Engineer: The target is a CheY-like response regulator receiver domain protein.

Target sequence: MALEWTVLIVDDEGPIRSSLSDFLEDDGFITIQADSAEEGLSVVKNNPEINAAVVDIRLPGEDGNAFILQAHAIRPDMKFIIYTGSTDYSLPASVRKAGVDPAQVLHKPLQDIATLTAAIRRALGETD

Starting minibinder sequence: RKIKVFVEQVGDTVTIIVIVDGVEYREVKEMDDSDDPVSRFNVNVEDEDGNPLLFLYDKVRKQ

Backbone model:
Amino acid sequence: MALEWTVLIVDDEGPIRSSLSDFLEDDGFITIQADSAEEGLSVVKNNPEINAAVVDIRLPGEDGNAFILQAHAIRPDMKFIIYTGSTDYSLPASVRKAGVDPAQVLHKPLQDIATLTAAIRRALGETD
Amino acid sequence: RKIKVFVEQVGDTVTIIVIVDGVEYREVKEMDDSDDPVSRFNVNVEDEDGNPLLFLYDKVRKQ
Repeated sequence: MALEWTVLIVDDEGPIRSSLSDFLEDDGFITIQADSAEEGLSVVKNNPEINAAVVDIRLPGEDGNAFILQAHAIRPDMKFIIYTGSTDYSLPASVRKAGVDPAQVLHKPLQDIATLTAAIRRALGETD
Repeated sequence: RKIKVFVEQVGDTVTIIVIVDGVEYREVKEMDDSDDPVSRFNVNVEDEDGNPLLFLYDKVRKQ
């Protein structure tokens, strides 16, 4: 299995972001954190090693959809997992065109957080 | 929403205190006896009706 995938976590809720980072690192990922879409985009520009991002849609300022579209424009091969508390989230056509399918949308809180790592690995092309 | 997390350790007992919009939730855990320098905890916070409110994964360093 591919180890050392680098995952950006974009979420403005510090405890959630730290929790995700800790969990993903224990599962063999390298993580980078951002607390806003703007910070996330700066991180993408400065860190070409990032393979995927876990993105909350509700962010201060620009939302996670805007982040995904802009990050995709910079790095078309980057994969995205949406992890959001927005109960009524509907995947926009523009975000779908950027390579995000419905299986890459997860809702907080997960009862089994291993669902998140499975989604990330599937998006990165790991068969299982 | 505003989330704060605090960890209190007394001996082998760890209390994880989660405050969500000023409401306090407590989970009492026990440090494991392994050689790993940290203990790992899944924290599932439920509201007063038993509905899932928040999930956290927390690592607490052993003394």

Analyst: All the structures and binding effects discussed here are computed predictions, not measurements.

Engineer: What does I3A/F55D in the binder do in the first round?

Analyst: It scores far below the starting design, which remains the working design. Binder I3 rests against target E13, P15 and I16, and binder F55 against target I113. The variant has no reliably predicted binding position. Shrinking one hydrophobic side chain and making another charged probably removes useful packing, though their effects can't be separated.

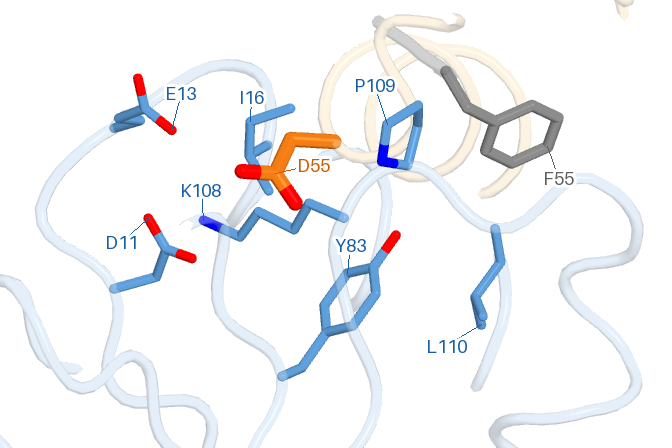
F55D overlaid on the earlier design's pose, with the old side chain gray, the new one orange, and target residues including I16, P109 and L110 blue. Throughout, dashed lines are the polar contacts of just the one model drawn; the text goes by what most predictions agree on, which may be fewer bonds.

Engineer: How about L53D alone?

Analyst: Predicted affinity falls, so leucine stays. This position in the binder's fifth strand only grazes target P109, before and after, so the contacts don't explain the loss. Aspartate may simply suit a strand less well.

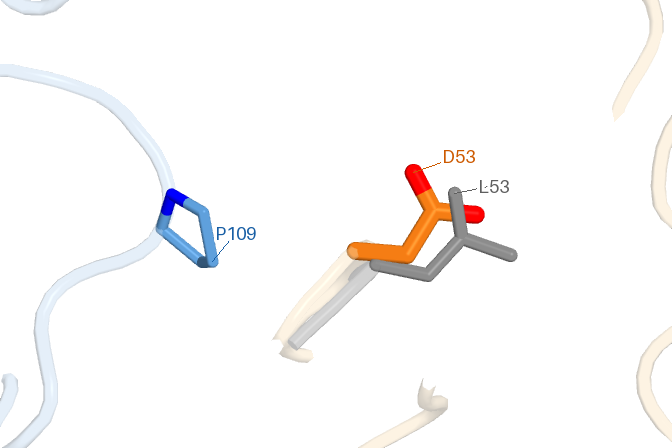
L53D beside target P109.

Engineer: What happens with R1S/R40N/F55L/K59E?

Analyst: A large predicted loss, and none is kept. Binder R1 forms a salt bridge with target E13, binder R40 and K59 both pair with target D26, and binder F55 meets target I113. The variant can't be placed with confidence. Removing both positive partners of target D26 and adding a negative charge nearby is a plausible cause, but no mutation is isolated.

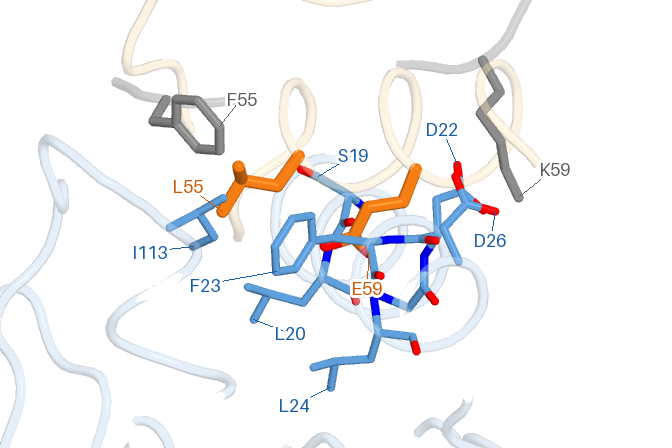
F55L and K59E overlaid on the earlier pose, with target residues including D22, F23, D26 and I113.

Engineer: And R1E/P52V?

Analyst: It scores below the working design and is dropped. Binder R1 pairs with target E13, and the binder's loop residue P52 sits against target P109. The new contacts are uncertain. Glutamate might repel target E13, or losing proline might reshape the loop.

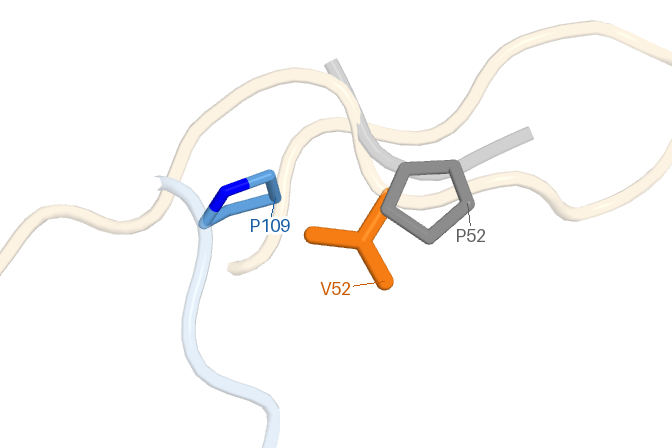
P52V beside target P109.

Engineer: What does K2R/V14A give?

Analyst: A predicted gain, making this the working design. Neither binder position, 2 in a loop or 14 in the second strand, holds a lasting contact with the target before or after. The contacts don't account for the gain, and either mutation could be responsible.

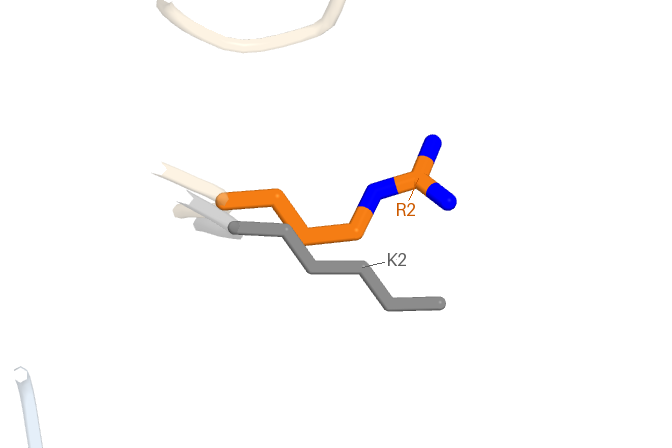
K2R, with no target residue near enough to draw.

Engineer: On that background, what about R1N/P52V/Y57F/K59V?

Analyst: Predicted affinity falls sharply, and the set is discarded. Binder Y57, in the fifth strand, lies against target D22, F23 and D26, with a hydrogen bond to D26 and a backbone hydrogen bond to target S19. Binder R1, P52 and K59 engage target E13, P109 and D26, respectively. No dependable arrangement emerges for the variant. Phenylalanine lacks the hydroxyl and valine the charge, so weaker pairing with target D26 may contribute.

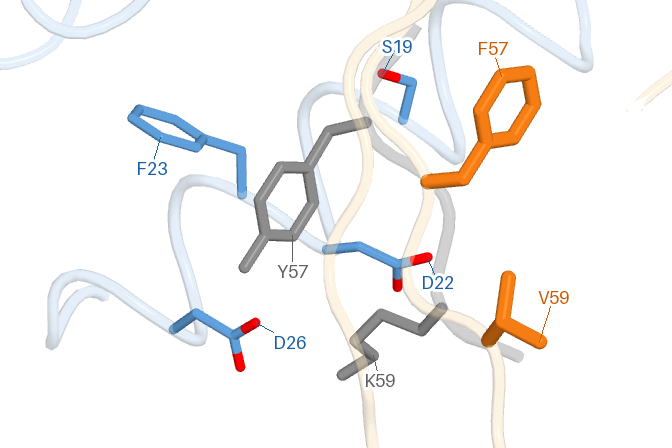
Y57F and K59V overlaid on the earlier pose, with target S19, D22, F23 and D26.

Engineer: How does L54I/K59R fare?

Analyst: It is predicted to destabilize the complex greatly, so the working design stands. Binder L54 nestles against target I16, while binder K59 touches target D22 and forms a salt bridge with D26. Where the variant sits is unclear. Hydrophobicity and charge are both preserved, which suggests that side-chain shape matters at one or both positions.

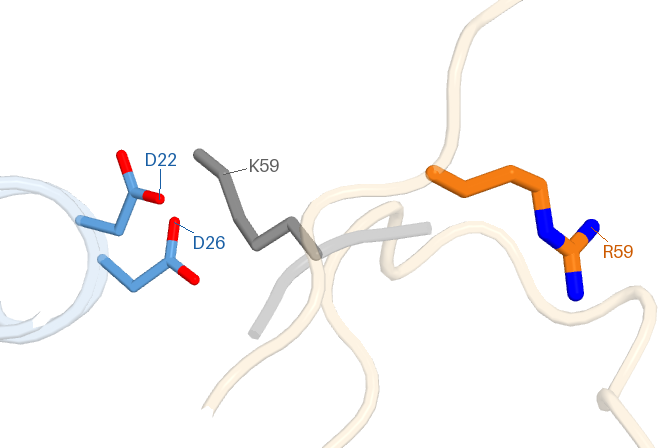
K59R overlaid on the earlier pose, with target D22 and D26.

Engineer: What about R1S by itself?

Analyst: Predicted affinity rises, and R1S is carried forward. The salt bridge with target E13 disappears, leaving serine just brushing that residue, while binder L56 gains contact with target S19. A smaller terminal residue may let the binder settle better against the target's helix. That salt bridge appears dispensable, so the third round's loss more likely comes from the other mutations.

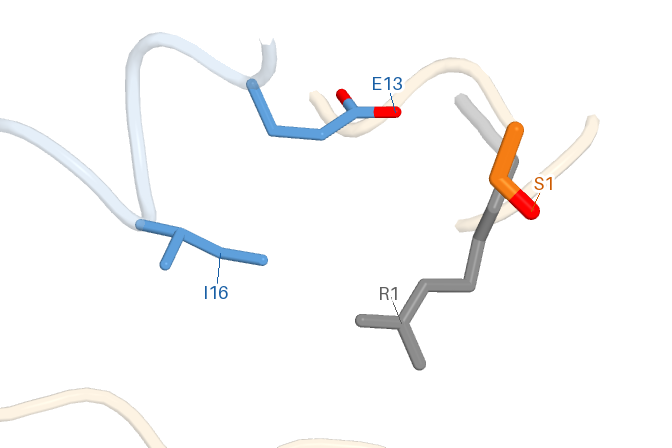
R1S with target E13 and I16.

Engineer: What comes of K4R/V20Y/E27V/E46Y?

Analyst: It scores above the working design and replaces it. The mutations lie in the binder's first four strands, one in each, and none of these positions consistently touches the target before or after. Valine and tyrosine generally suit strands better than glutamate, so the fold may benefit. Removing negative charge may also help against an acidic target. Both ideas are inferences about the whole group.

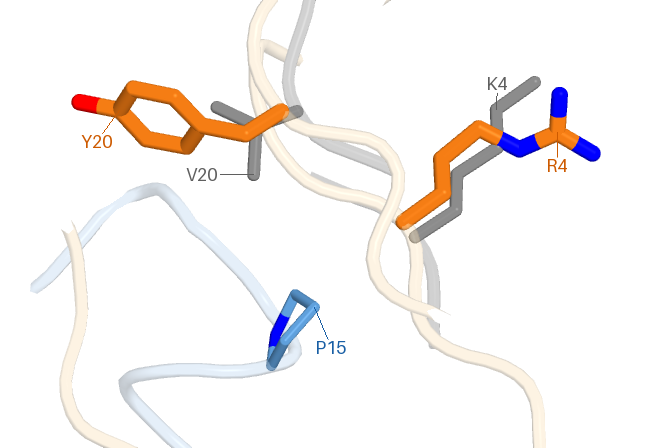
K4R and V20Y with target P15.

Engineer: And L54D/L56M?

Analyst: That brings a large predicted loss, so both leucines stay. Binder L54 contacts target I16, and binder L56 covers target P15, I16 and S19. The variant has no trustworthy placement. Putting aspartate against this largely nonpolar patch is probably costly, though flexible methionine may also fit less well.

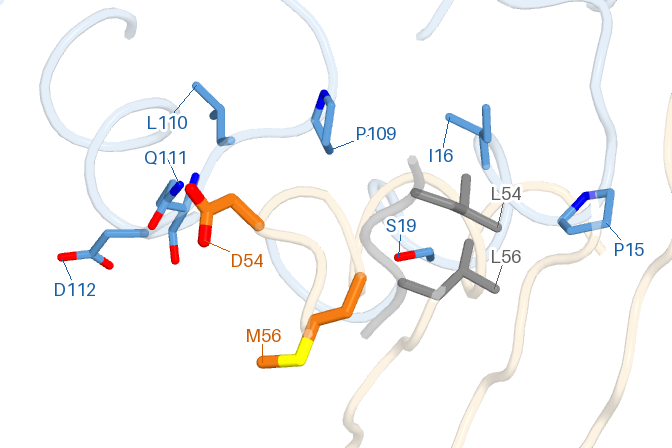
L54D and L56M overlaid on the earlier pose, with target residues including P15, I16, S19 and P109.

Engineer: What does K29F/D35G do?

Analyst: It scores far below the working design and is set aside. Binder K29, in the third strand, and D35, in a loop, have no persistent target contact, yet the variant no longer docks convincingly. The contacts offer no explanation.

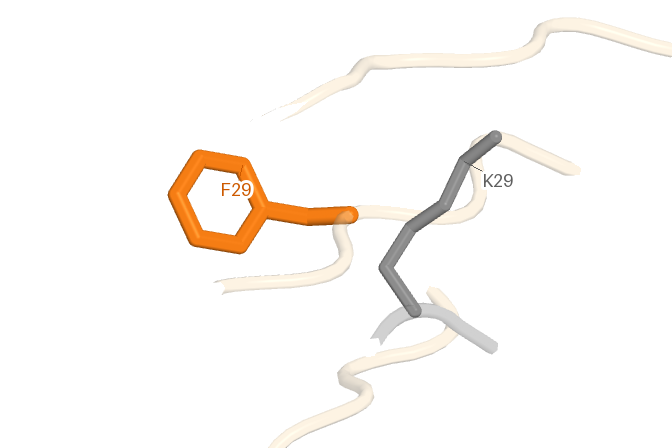
K29F overlaid on the earlier pose, with no target residue close enough to show.

Engineer: How does L53E compare with the working design?

Analyst: Predicted affinity falls steeply, and leucine is retained. Either side chain only skims target P109, so again the contacts say little. Aspartate and glutamate both lose here, suggesting that this binder position needs its hydrophobic character or tolerates negative charge poorly.

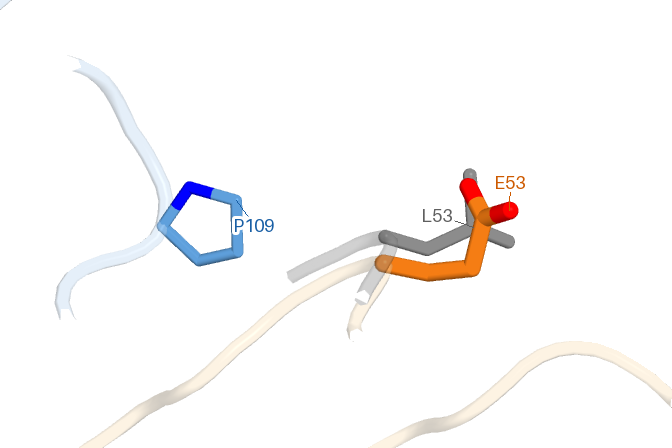
L53E beside target P109.

Engineer: What about K29F alone?

Analyst: It is predicted to destabilize the complex severely and isn't kept. The binder's lysine has no regular target partner, and the variant's placement is unresolved. K29F is therefore enough for a large loss without D35G. An indirect effect on the binder's fold or surface charge is possible.

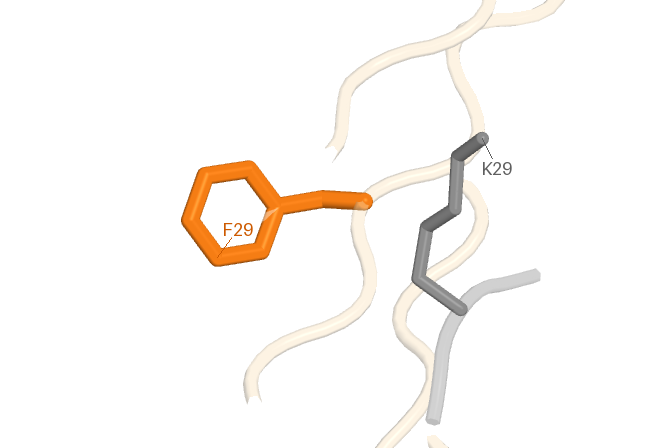
K29F on the earlier design's pose, with no target residue within drawing range.

Engineer: What is the result of I3F/L53Q?

Analyst: A large predicted loss, leaving the working design unchanged. Binder I3, in the first strand, fits against target E13, P15 and I16 and by now also makes a backbone hydrogen bond to E13. Binder L53 lightly touches target P109. The variant's contacts can't be assigned reliably. Phenylalanine may be too bulky, but glutamine also replaces a leucine that already looks sensitive.

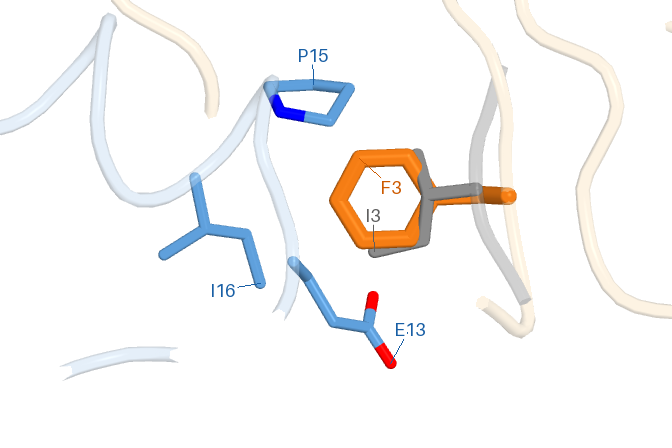
I3F with target E13, P15 and I16.

Engineer: And R2Q/I3L/R40W/Y57F?

Analyst: It scores far below the working design, so none carries forward. Binder R2 now touches target E13 and, like binder I3, makes a backbone hydrogen bond to it. Binder R40, in the fourth strand, and Y57 hold target D26 through a salt bridge and a hydrogen bond. The variant finds no convincing position. Tryptophan and phenylalanine can't reproduce that pairing with D26, although disruption near target E13 could matter too.

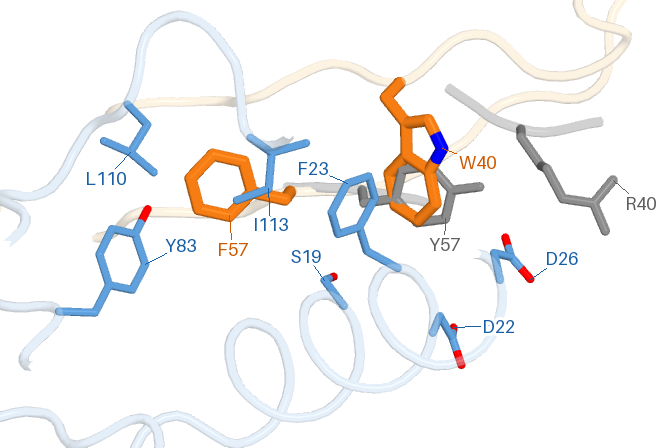
Y57F and R40W with target residues including D22, F23, D26 and I113.

Engineer: How does D12G/D58I do?

Analyst: It is predicted to stabilize the complex, and both mutations join the working design. Neither binder position keeps a target contact in either form. Glycine may ease the loop at 12, isoleucine may support the fifth strand between binder Y57 and K59, and both remove negative charge. The contacts can't distinguish these possibilities.

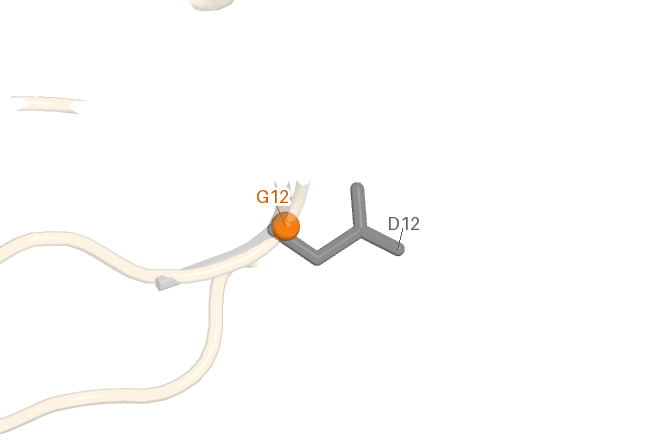
D12G, with no target residue near enough to appear.

Engineer: What about L54N/Y57F?

Analyst: Predicted affinity falls a long way, and the pair is rejected. Binder N54 still meets target I16. Binder F57 keeps the backbone hydrogen bond to target S19 and still lies against D22, F23 and D26, but the hydrogen bond to D26 is gone. Binder positions 56 and 57 also lose their packing against target S19. The missing hydroxyl and a polar asparagine beside target I16 are both plausible causes.

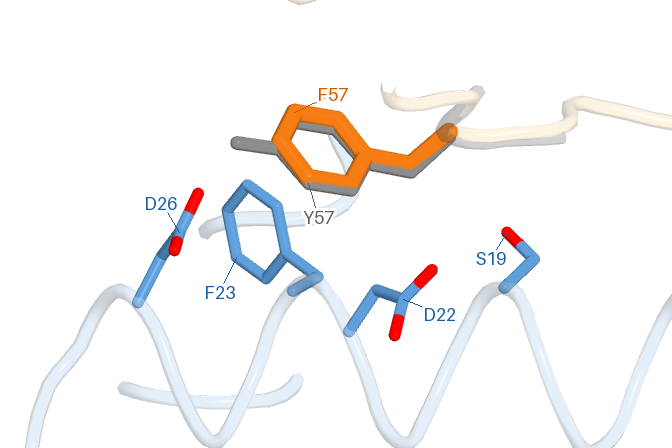
Y57F with target S19, D22, F23 and D26.

Engineer: Which design comes out best overall?

Analyst: The one carrying R1S/K2R/K4R/D12G/V14A/V20Y/E27V/E46Y/D58I. It scores far above the start, and its interface is predicted with confidence.

Final sequence: SRIRVFVEQVGGTATIIVIYDGVEYRVVKEMDDSDDPVSRFNVNVYDEDGNPLLFLYIKVRKQ

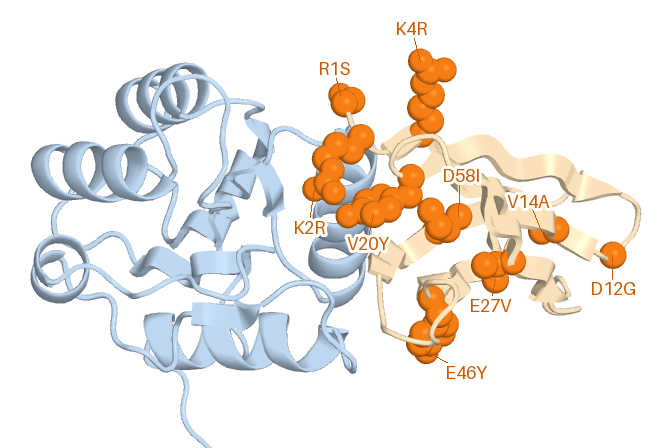
The final complex, with the target pale blue, the binder pale orange, and side chains that differ from the start as orange spheres.

Engineer: So what does this target want from a binder?

Analyst: The predictions favor hydrophobic side chains over target P15 and I16, supplied by binder I3, V5, L54 and L56, with binder P52 against target P109 and binder F55 against target I113. Around target D26, they favor the positive charges of binder R40 and K59 and the ring and hydroxyl of binder Y57. Backbone hydrogen bonds link binder R2 and I3 to target E13, and binder Y57 to target S19. Most of this rests on modelled contacts and grouped mutations, so individual contributions remain uncertain.

Elsewhere in the binder, they favor serine over arginine at position 1 and, tentatively, fewer acidic residues away from the interface. They disfavor acids at 53 and phenylalanine at 29, along with combinations that put polar residues at 54 or 55 or strip target D26 of its partners. Even conservative swaps at the interface can bring a large predicted loss, so the favored approach is to preserve that core and vary the positions around it.